The target is a bacterial DUF1330 domain-containing protein.

Target sequence: MKGYWIAQSDVKDEAGHALYVKAAVEYLKRQGAKTLVVYRGRYEVVEGAPRSRQLVQEFPDYETALAAYHSEEYREIRKLRADTADVDLVIVEGVAPLL

Starting binder sequence: GKKQAKELNKLFDKLFAAAQKGDQKKMEKALKKLQKFLKKLPHNKLAKDLYKDVSKMAKHVKKGKLDDDIQVMLIIIQPGVDALVANLKKQ

Here is the predicted structure of the unmutated complex.
Amino acid sequence: MKGYWIAQSDVKDEAGHALYVKAAVEYLKRQGAKTLVVYRGRYEVVEGAPRSRQLVQEFPDYETALAAYHSEEYREIRKLRADTADVDLVIVEGVAPLL
Amino acid sequence: GKKQAKELNKLFDKLFAAAQKGDQKKMEKALKKLQKFLKKLPHNKLAKDLYKDVSKMAKHVKKGKLDDDIQVMLIIIQPGVDALVANLKKQ
């Protein structure tokens, strides 16, 4: 079963946040992540008031997704976005397609 | 300026659309236009940094390597474009 990072963000500092994204995407690729959703794709807010940017990363499994967040390398990378964006991030396990 | 910001967004949207279709020729064309646009801003640090990322992708695409590395390069270019757009709007 796959693991997922599901993020919503509001960016306050575009230039500063770009530095975070560059470091994060390179790091996450090394952890086996595949990007499924980026914020320039088409979207529609149908209910609620979500943050303006949706991102979804898929990992080989939940344990890999969780370890990627809790690593020392990601903790250093995360500092780059501390003041550049408001981020909601959840890490979840997917389901098998057959029940 | 606001006009330059609109043009930059249009150029990136063409690259993004071409990449979503896996259209190598349209990606090459879009990347070349982005390079030309960014060269017109020789004293803008954000434009210089973005030019490096765009040029790296252009070399990769020209070799016909339409693989997972293209996705990473596109994801890196996207926020660089947004940063430069924000910068140009303030001028």

All structures and binding outcomes described here are computed predictions, and none comes from an assay.

The first variant carries Asp68Glu in the binder's fourth helix, where the aspartate only grazes target Lys29. The predicted affinity shows no real departure from that of the starting design, which remains the baseline. The longer glutamate forms a salt bridge with target Lys34, but binder Ile76 and Ala86 lose their contacts with target Glu26 and Glu14. The gain and the losses may simply cancel.

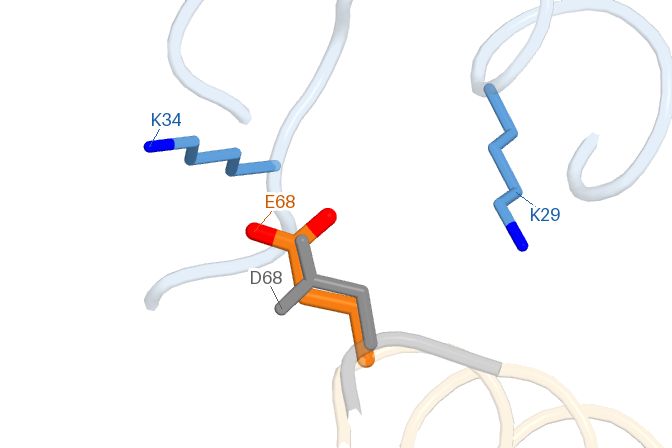
Asp68Glu beside target Lys29 and Lys34, with the old side chain in gray, the new one in orange and target residues in blue. Here and below, any dashes link polar atoms that lie close in one sampled model; the discussion ignores those that don't recur across predictions.

Ile70Ala shortens a side chain in the same helix that has no lasting contact with the target. Judged against the baseline, it confers improved predicted binding and is carried forward. The alanine makes no steady contact either, so the interface does not explain the gain. Alanine favors helices, and an effect on the binder's own fold is one possibility.

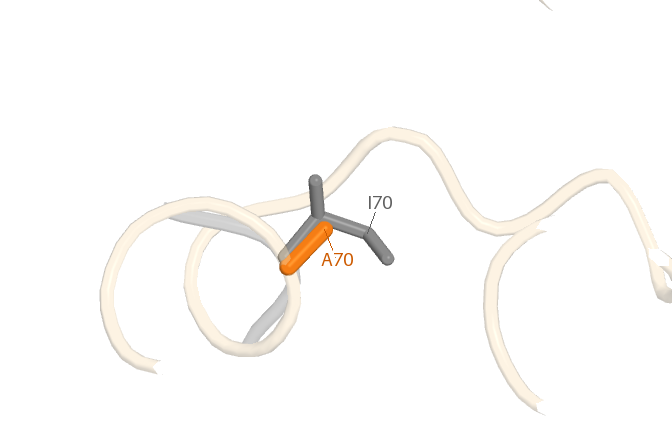
The Ile70Ala site, with no target residue near enough to be drawn.

Phe16Ile falls in the binder's first helix, where the phenyl ring lies against Val38, Arg40 and Gly41 of a target loop. Introducing it sharply lowers the modelled affinity. Isoleucine keeps no steady hold on the target, and binder Gln71 and Ala86 also lose contacts. Hydrophobicity alone seems insufficient here: a shorter, branched side chain probably cannot cover the loop as a flat ring does.

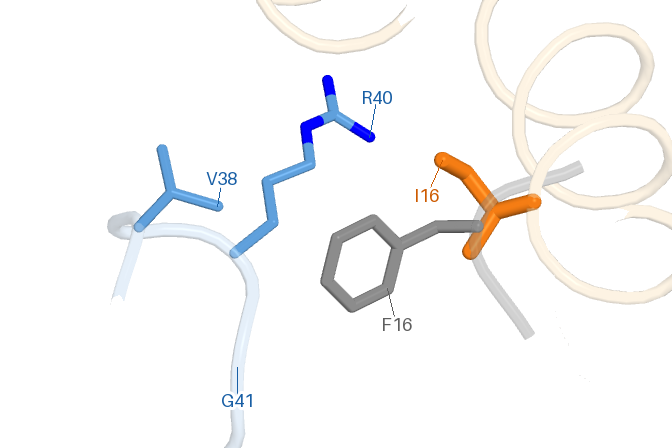
Phe16Ile with target Val38, Arg40 and Gly41.

The next variant combines Phe16Lys, Pro79Phe and Gly80Tyr. Besides the ring on the target loop, it replaces two residues of the fourth helix: a proline resting on target Ala18 and Val21, and a glycine that just brushes Ala18. The set is best thought of as a downgrade to predicted binding. Lys16 hydrogen-bonds to the backbone of target Arg40, Phe79 spreads onto target His17, Val38 and Tyr39, and Tyr80 meets target Ala18 and Lys22. These additions may fail to repay the loss of Phe16, or the new rings may crowd the helix; the variant cannot separate the two.

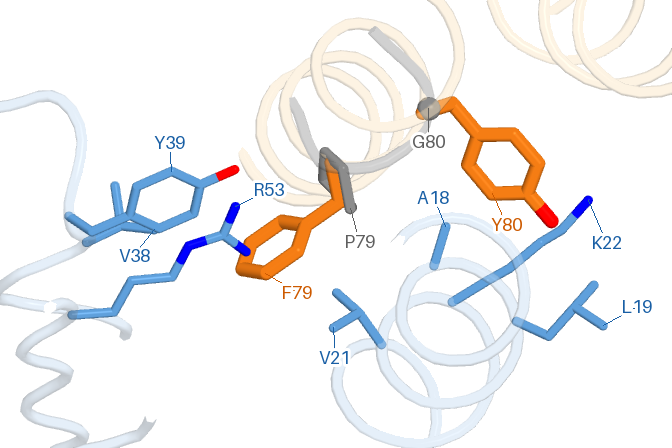
Pro79Phe and Gly80Tyr among target Ala18, Leu19, Val21, Lys22, Val38, Tyr39 and Arg53.

Asp82Phe replaces a well-connected residue of the fourth helix. The aspartate forms salt bridges with target Arg40 and Arg53 and both packs against and hydrogen-bonds to target Tyr39, although it lies near the like charge of target Glu14. The predicted affinity shows a steep decline from the baseline. Phenylalanine still touches the tyrosine and both arginines, but the salt bridges and hydrogen bond are gone. Those interactions evidently matter more than relief from the nearby glutamate.

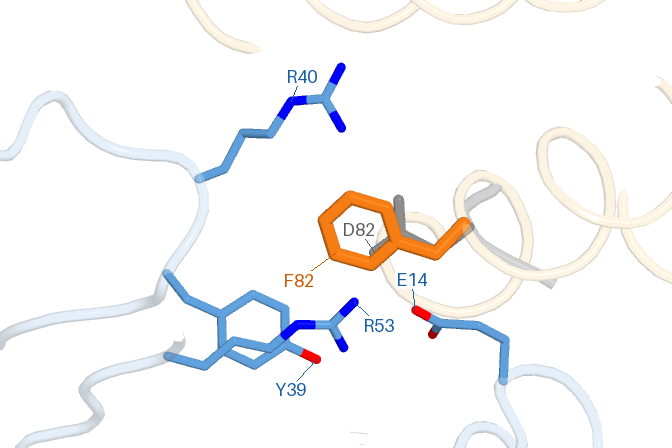
Asp82Phe with target Glu14, Tyr39, Arg40 and Arg53.

Asp82Tyr exchanges the same arginine-bridging carboxylate for a ring bearing a hydroxyl. Judged against the baseline, it confers diminished predicted binding. Tyrosine lies against target Glu14, Tyr39, Arg40 and Arg53 and hydrogen-bonds to Arg40, while binder Gln78 loses its contact with that arginine. The penalty is smaller than with phenylalanine, but a neutral side chain appears to be an incomplete substitute for the charge.

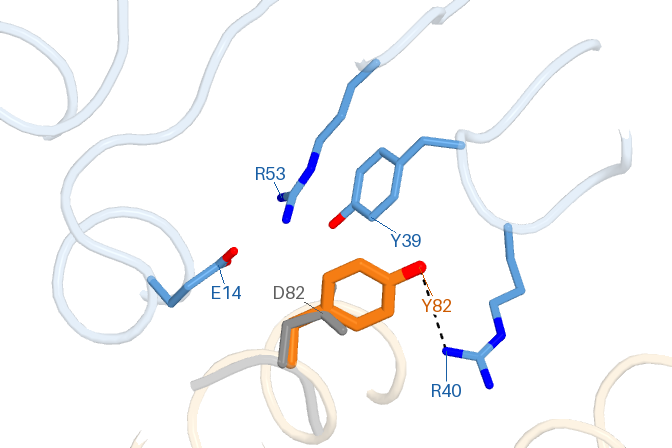
Asp82Tyr with target Glu14, Tyr39, Arg40 and Arg53.

In the first helix, Asn9Arg replaces an amide that hydrogen-bonds to target Arg40. Introducing it lowers the expected affinity. The new arginine brings its positive charge close to Arg40, and binder Asp82 loses its salt bridge to that residue. Repulsion probably adds to the cost of the missing hydrogen bond by disturbing a side chain that several binder residues share.

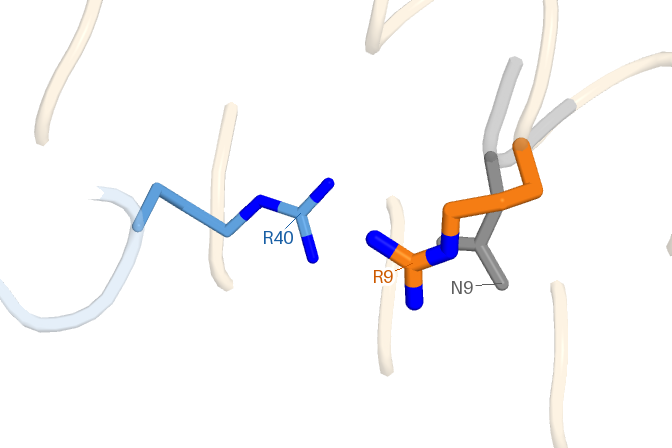
Asn9Arg beside target Arg40.

Asn9His puts an imidazole in place of the same hydrogen-bonding amide. It counts as a downgrade to predicted binding. Histidine makes only glancing contact with target Arg40. Since it is mostly uncharged at neutral pH, the result suggests that giving up the polar link is costly even without repulsion.

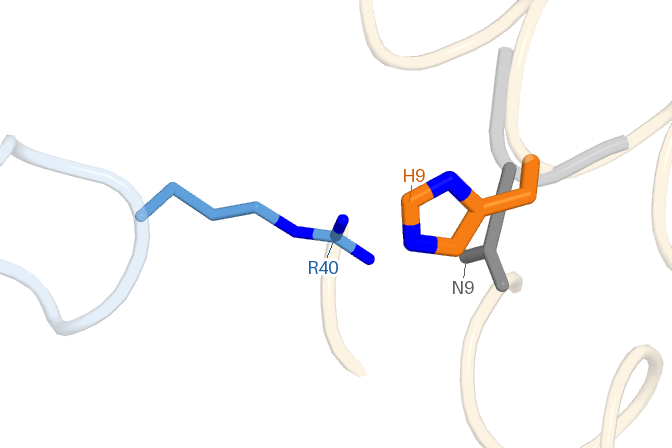
Asn9His beside target Arg40.

Asn9Asp, Asp13Glu and Gln78Met arrive together. In the baseline, binder Asn9 hydrogen-bonds to target Arg40, Asp13 forms a salt bridge with it, and Gln78, in the fourth helix, lies against both it and target Tyr39. The predicted affinity marks an improvement, and all three replacements enter the baseline. Asp9 and Glu13 now each form a salt bridge with Arg40, while Met78 extends the packing to target Val38. Binder Gln71 loses its hydrogen bond to the backbone of target Thr35. More negative charge around the arginine and better nonpolar cover of the loop are both plausible causes, but no single replacement can be credited.

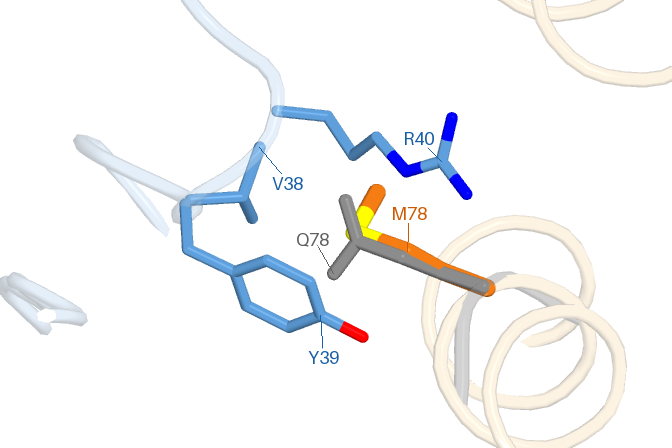
Gln78Met with target Val38, Tyr39 and Arg40.

Asp82His returns to the aspartate that links target Tyr39, Arg40 and Arg53. Relative to the new baseline, it confers greatly diminished predicted binding. Histidine packs against Tyr39 and hydrogen-bonds to Arg40, but it forms no salt bridge and loses contact with Arg53. A hydrogen bond to one arginine is apparently a poor trade for charge pairing with both.

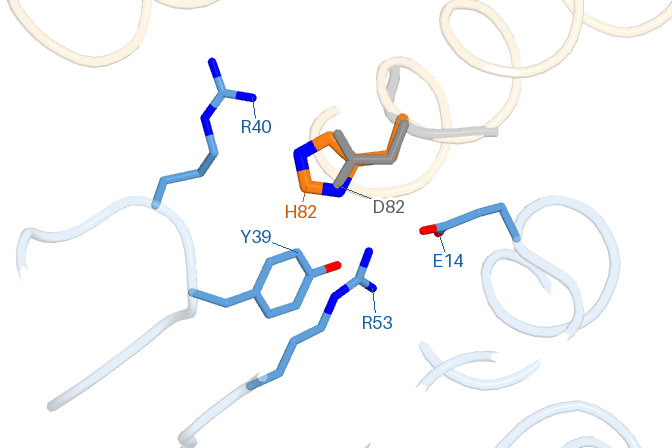
Asp82His with target Glu14, Tyr39, Arg40 and Arg53.

Asp82Tyr is now made with Asp9, Glu13 and Met78 in place, again replacing the aspartate paired with the target's two arginines. Introducing it lowers the computed affinity. The tyrosine packs against target Tyr39, Arg40 and Arg53 and hydrogen-bonds to Arg40, and binder Asp9 and Gln71 each gain a hydrogen bond involving backbone. The extra acid in the first helix does not seem to make Asp82 dispensable, perhaps because it offers nothing to Arg53.

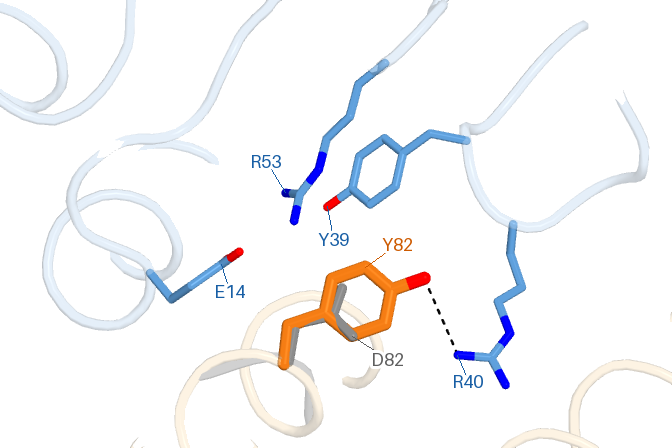
Asp82Tyr in the updated baseline, with target Glu14, Tyr39, Arg40 and Arg53.

Ile76Leu swaps one isomer for another where the binder's fourth helix lies against Lys22, Val25 and Glu26 of a target helix. It amounts to a downgrade to predicted binding. Leucine touches the same residues, and binder Ile75 even gains contact with target Val38, so the contacts leave the decline unexplained. Isoleucine's shape may simply fit this surface more closely.

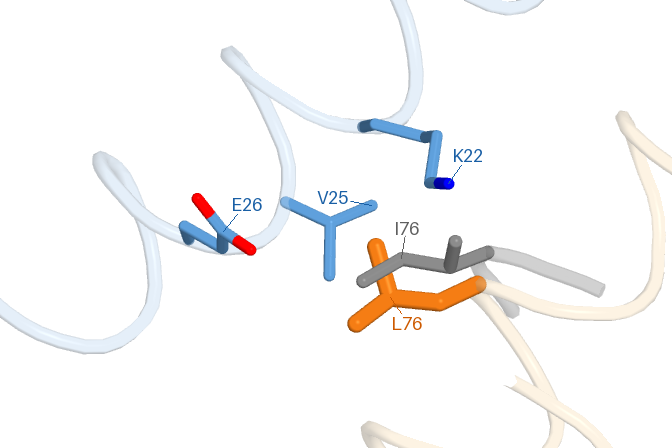
Ile76Leu with target Lys22, Val25 and Glu26.

Another variant joins Asp9Trp, Asp69Tyr and Asp82Lys. Each aspartate forms salt bridges with the target: Asp9 with Arg40, Asp69 in the fourth helix with Lys29, and Asp82 with Arg40 and Arg53. The predicted affinity shows a large decline from the baseline. The binder shifts on the target, leaving Trp9 and Lys82 without steady partners, and binder Phe12 and Glu13 lose hold of Arg40. Tyr69 packs against target Val25, Glu26 and Lys29 and hydrogen-bonds to Glu26. Dismantling the acidic cluster around Arg40 is a likely cause, though the individual shares are unknown.

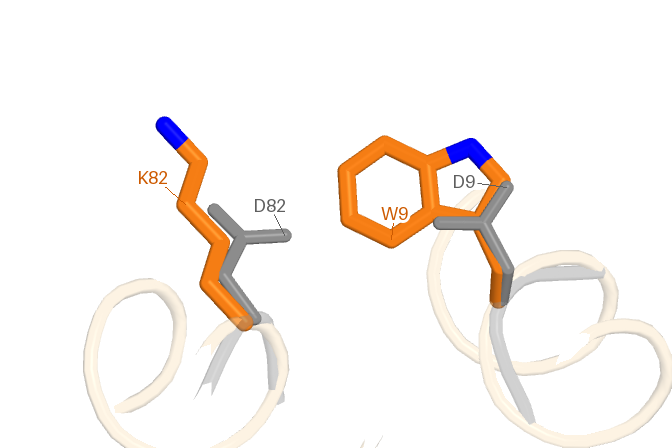
Asp82Lys and Asp9Trp, with the old binder laid onto the new pose and no target residue close enough to be drawn.

Ala83Lys lengthens a small residue of the fourth helix that sits against target Glu14 and Ala15. Compared with the baseline, it confers diminished predicted binding. Lysine forms no salt bridge with Glu14 and instead lies along target Ala15 and Ala18, while binder Ile76 loses contact with target Val25. A long, charged side chain may be awkward on this small nonpolar patch, and a nearby opposite charge is no guarantee of pairing.

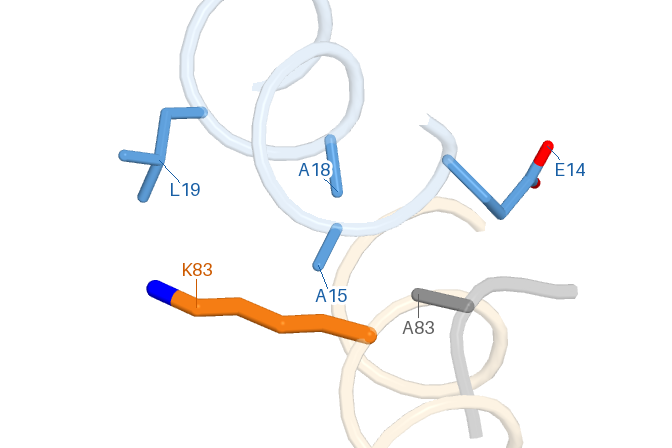
Ala83Lys with target Glu14, Ala15, Ala18 and Leu19.

Pro79Ala replaces the proline that rests on target Ala18 and Val21. Introducing it raises the predicted affinity, and it joins the baseline. Alanine keeps both contacts, and binder Ile75 gains one with target Val38. That contact also appears with Ile76Leu, so it is unlikely to be the whole explanation. Proline lacks the amide hydrogen needed for helical hydrogen bonding, and alanine probably permits a more regular helix while remaining small enough to fit.

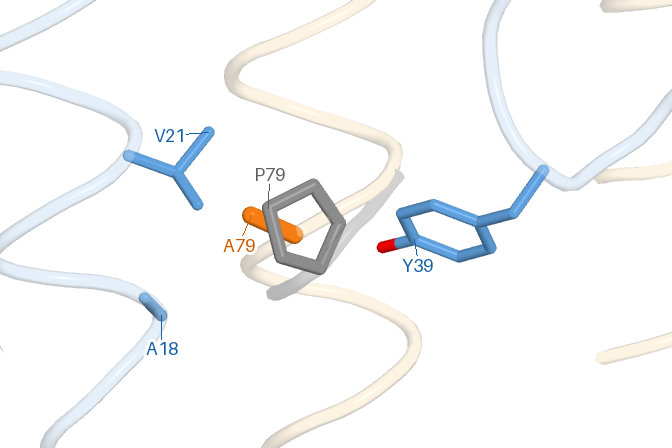
Pro79Ala with target Ala18, Val21 and Tyr39.

Gln71Arg, Asp82Glu and Ala83Leu are combined along the fourth helix. In this baseline, Gln71 hydrogen-bonds to the backbone of target Thr35, Asp82 bridges the two target arginines, and Ala83 touches target Ala15. Together they represent a downgrade to modelled binding. Arg71 merely packs against Thr35, and Leu83 reaches target Ala18 and Leu19 as well as Ala15. Glu82 keeps the hydrogen bond to target Tyr39 but forms neither salt bridge. This hints that the acid's length matters as well as its charge, although the other replacements may contribute.

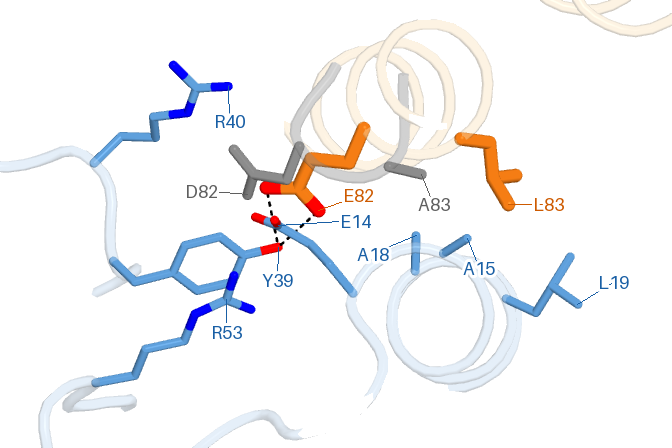
Asp82Glu and Ala83Leu among target Glu14, Ala15, Ala18, Leu19, Tyr39, Arg40 and Arg53.

Asp68Val, Ile76Val and Ala86Arg also lie in the fourth helix. Asp68 skims target Lys29, Ile76 covers target Lys22, Val25 and Glu26, and Ala86 touches target Glu14. The predicted affinity registers a decline from the baseline. Val68 packs against Lys29, and Arg86 touches Glu14 without forming a salt bridge, while Val76 retains only Lys22. Reduced packing at position 76 is a plausible cause, but this variant does not isolate it.

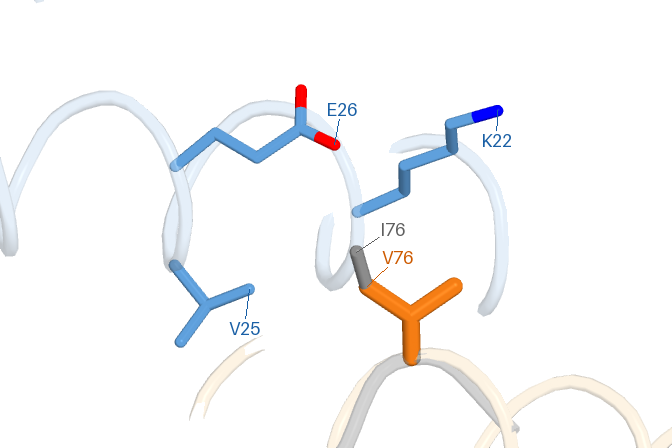
Ile76Val with target Lys22, Val25 and Glu26.

The best design overall carries Asn9Asp, Asp13Glu, Ile70Ala, Gln78Met and Pro79Ala. It is predicted to bind far better than the starting design, and its interface is modelled with confidence.

Final binder sequence: GKKQAKELDKLFEKLFAAAQKGDQKKMEKALKKLQKFLKKLPHNKLAKDLYKDVSKMAKHVKKGKLDDDAQVMLIIIMAGVDALVANLKKQ

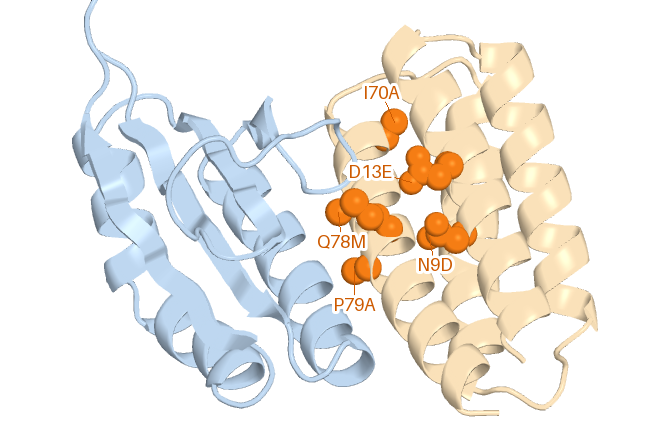
The final complex, with the target in pale blue, the binder in pale orange and the side chains that differ from the start as orange spheres.

The predictions favor a binder organized around target Arg40, with acids at binder positions 9, 13 and 82 and packing from Phe12, Phe16 and Met78. Asp82, which also engages target Tyr39 and Arg53, is preferred over every alternative tried, and the ring of Phe16 appears important for covering the target's Val38 and Arg40. Asp9, Glu13 and Met78 are supported as a group.

Along the target's helical face, the predictions favor closely fitting nonpolar side chains: isoleucine at binder position 76 and alanine at 79 and 83. Alanine is also preferred at 70, away from direct contact. Binder Val72 and Ile75 pack against target Val25, and Asp53 and Asp69 pair with target Lys22 and Lys29, though none of these is varied on its own.

The predictions disfavor positive charge near Arg40, neutral rings in place of Asp82, loss of the ring at 16, and a long lysine at 83. Added contacts repeatedly fail to improve predicted binding when they come at the expense of well-placed salt bridges or a close fit.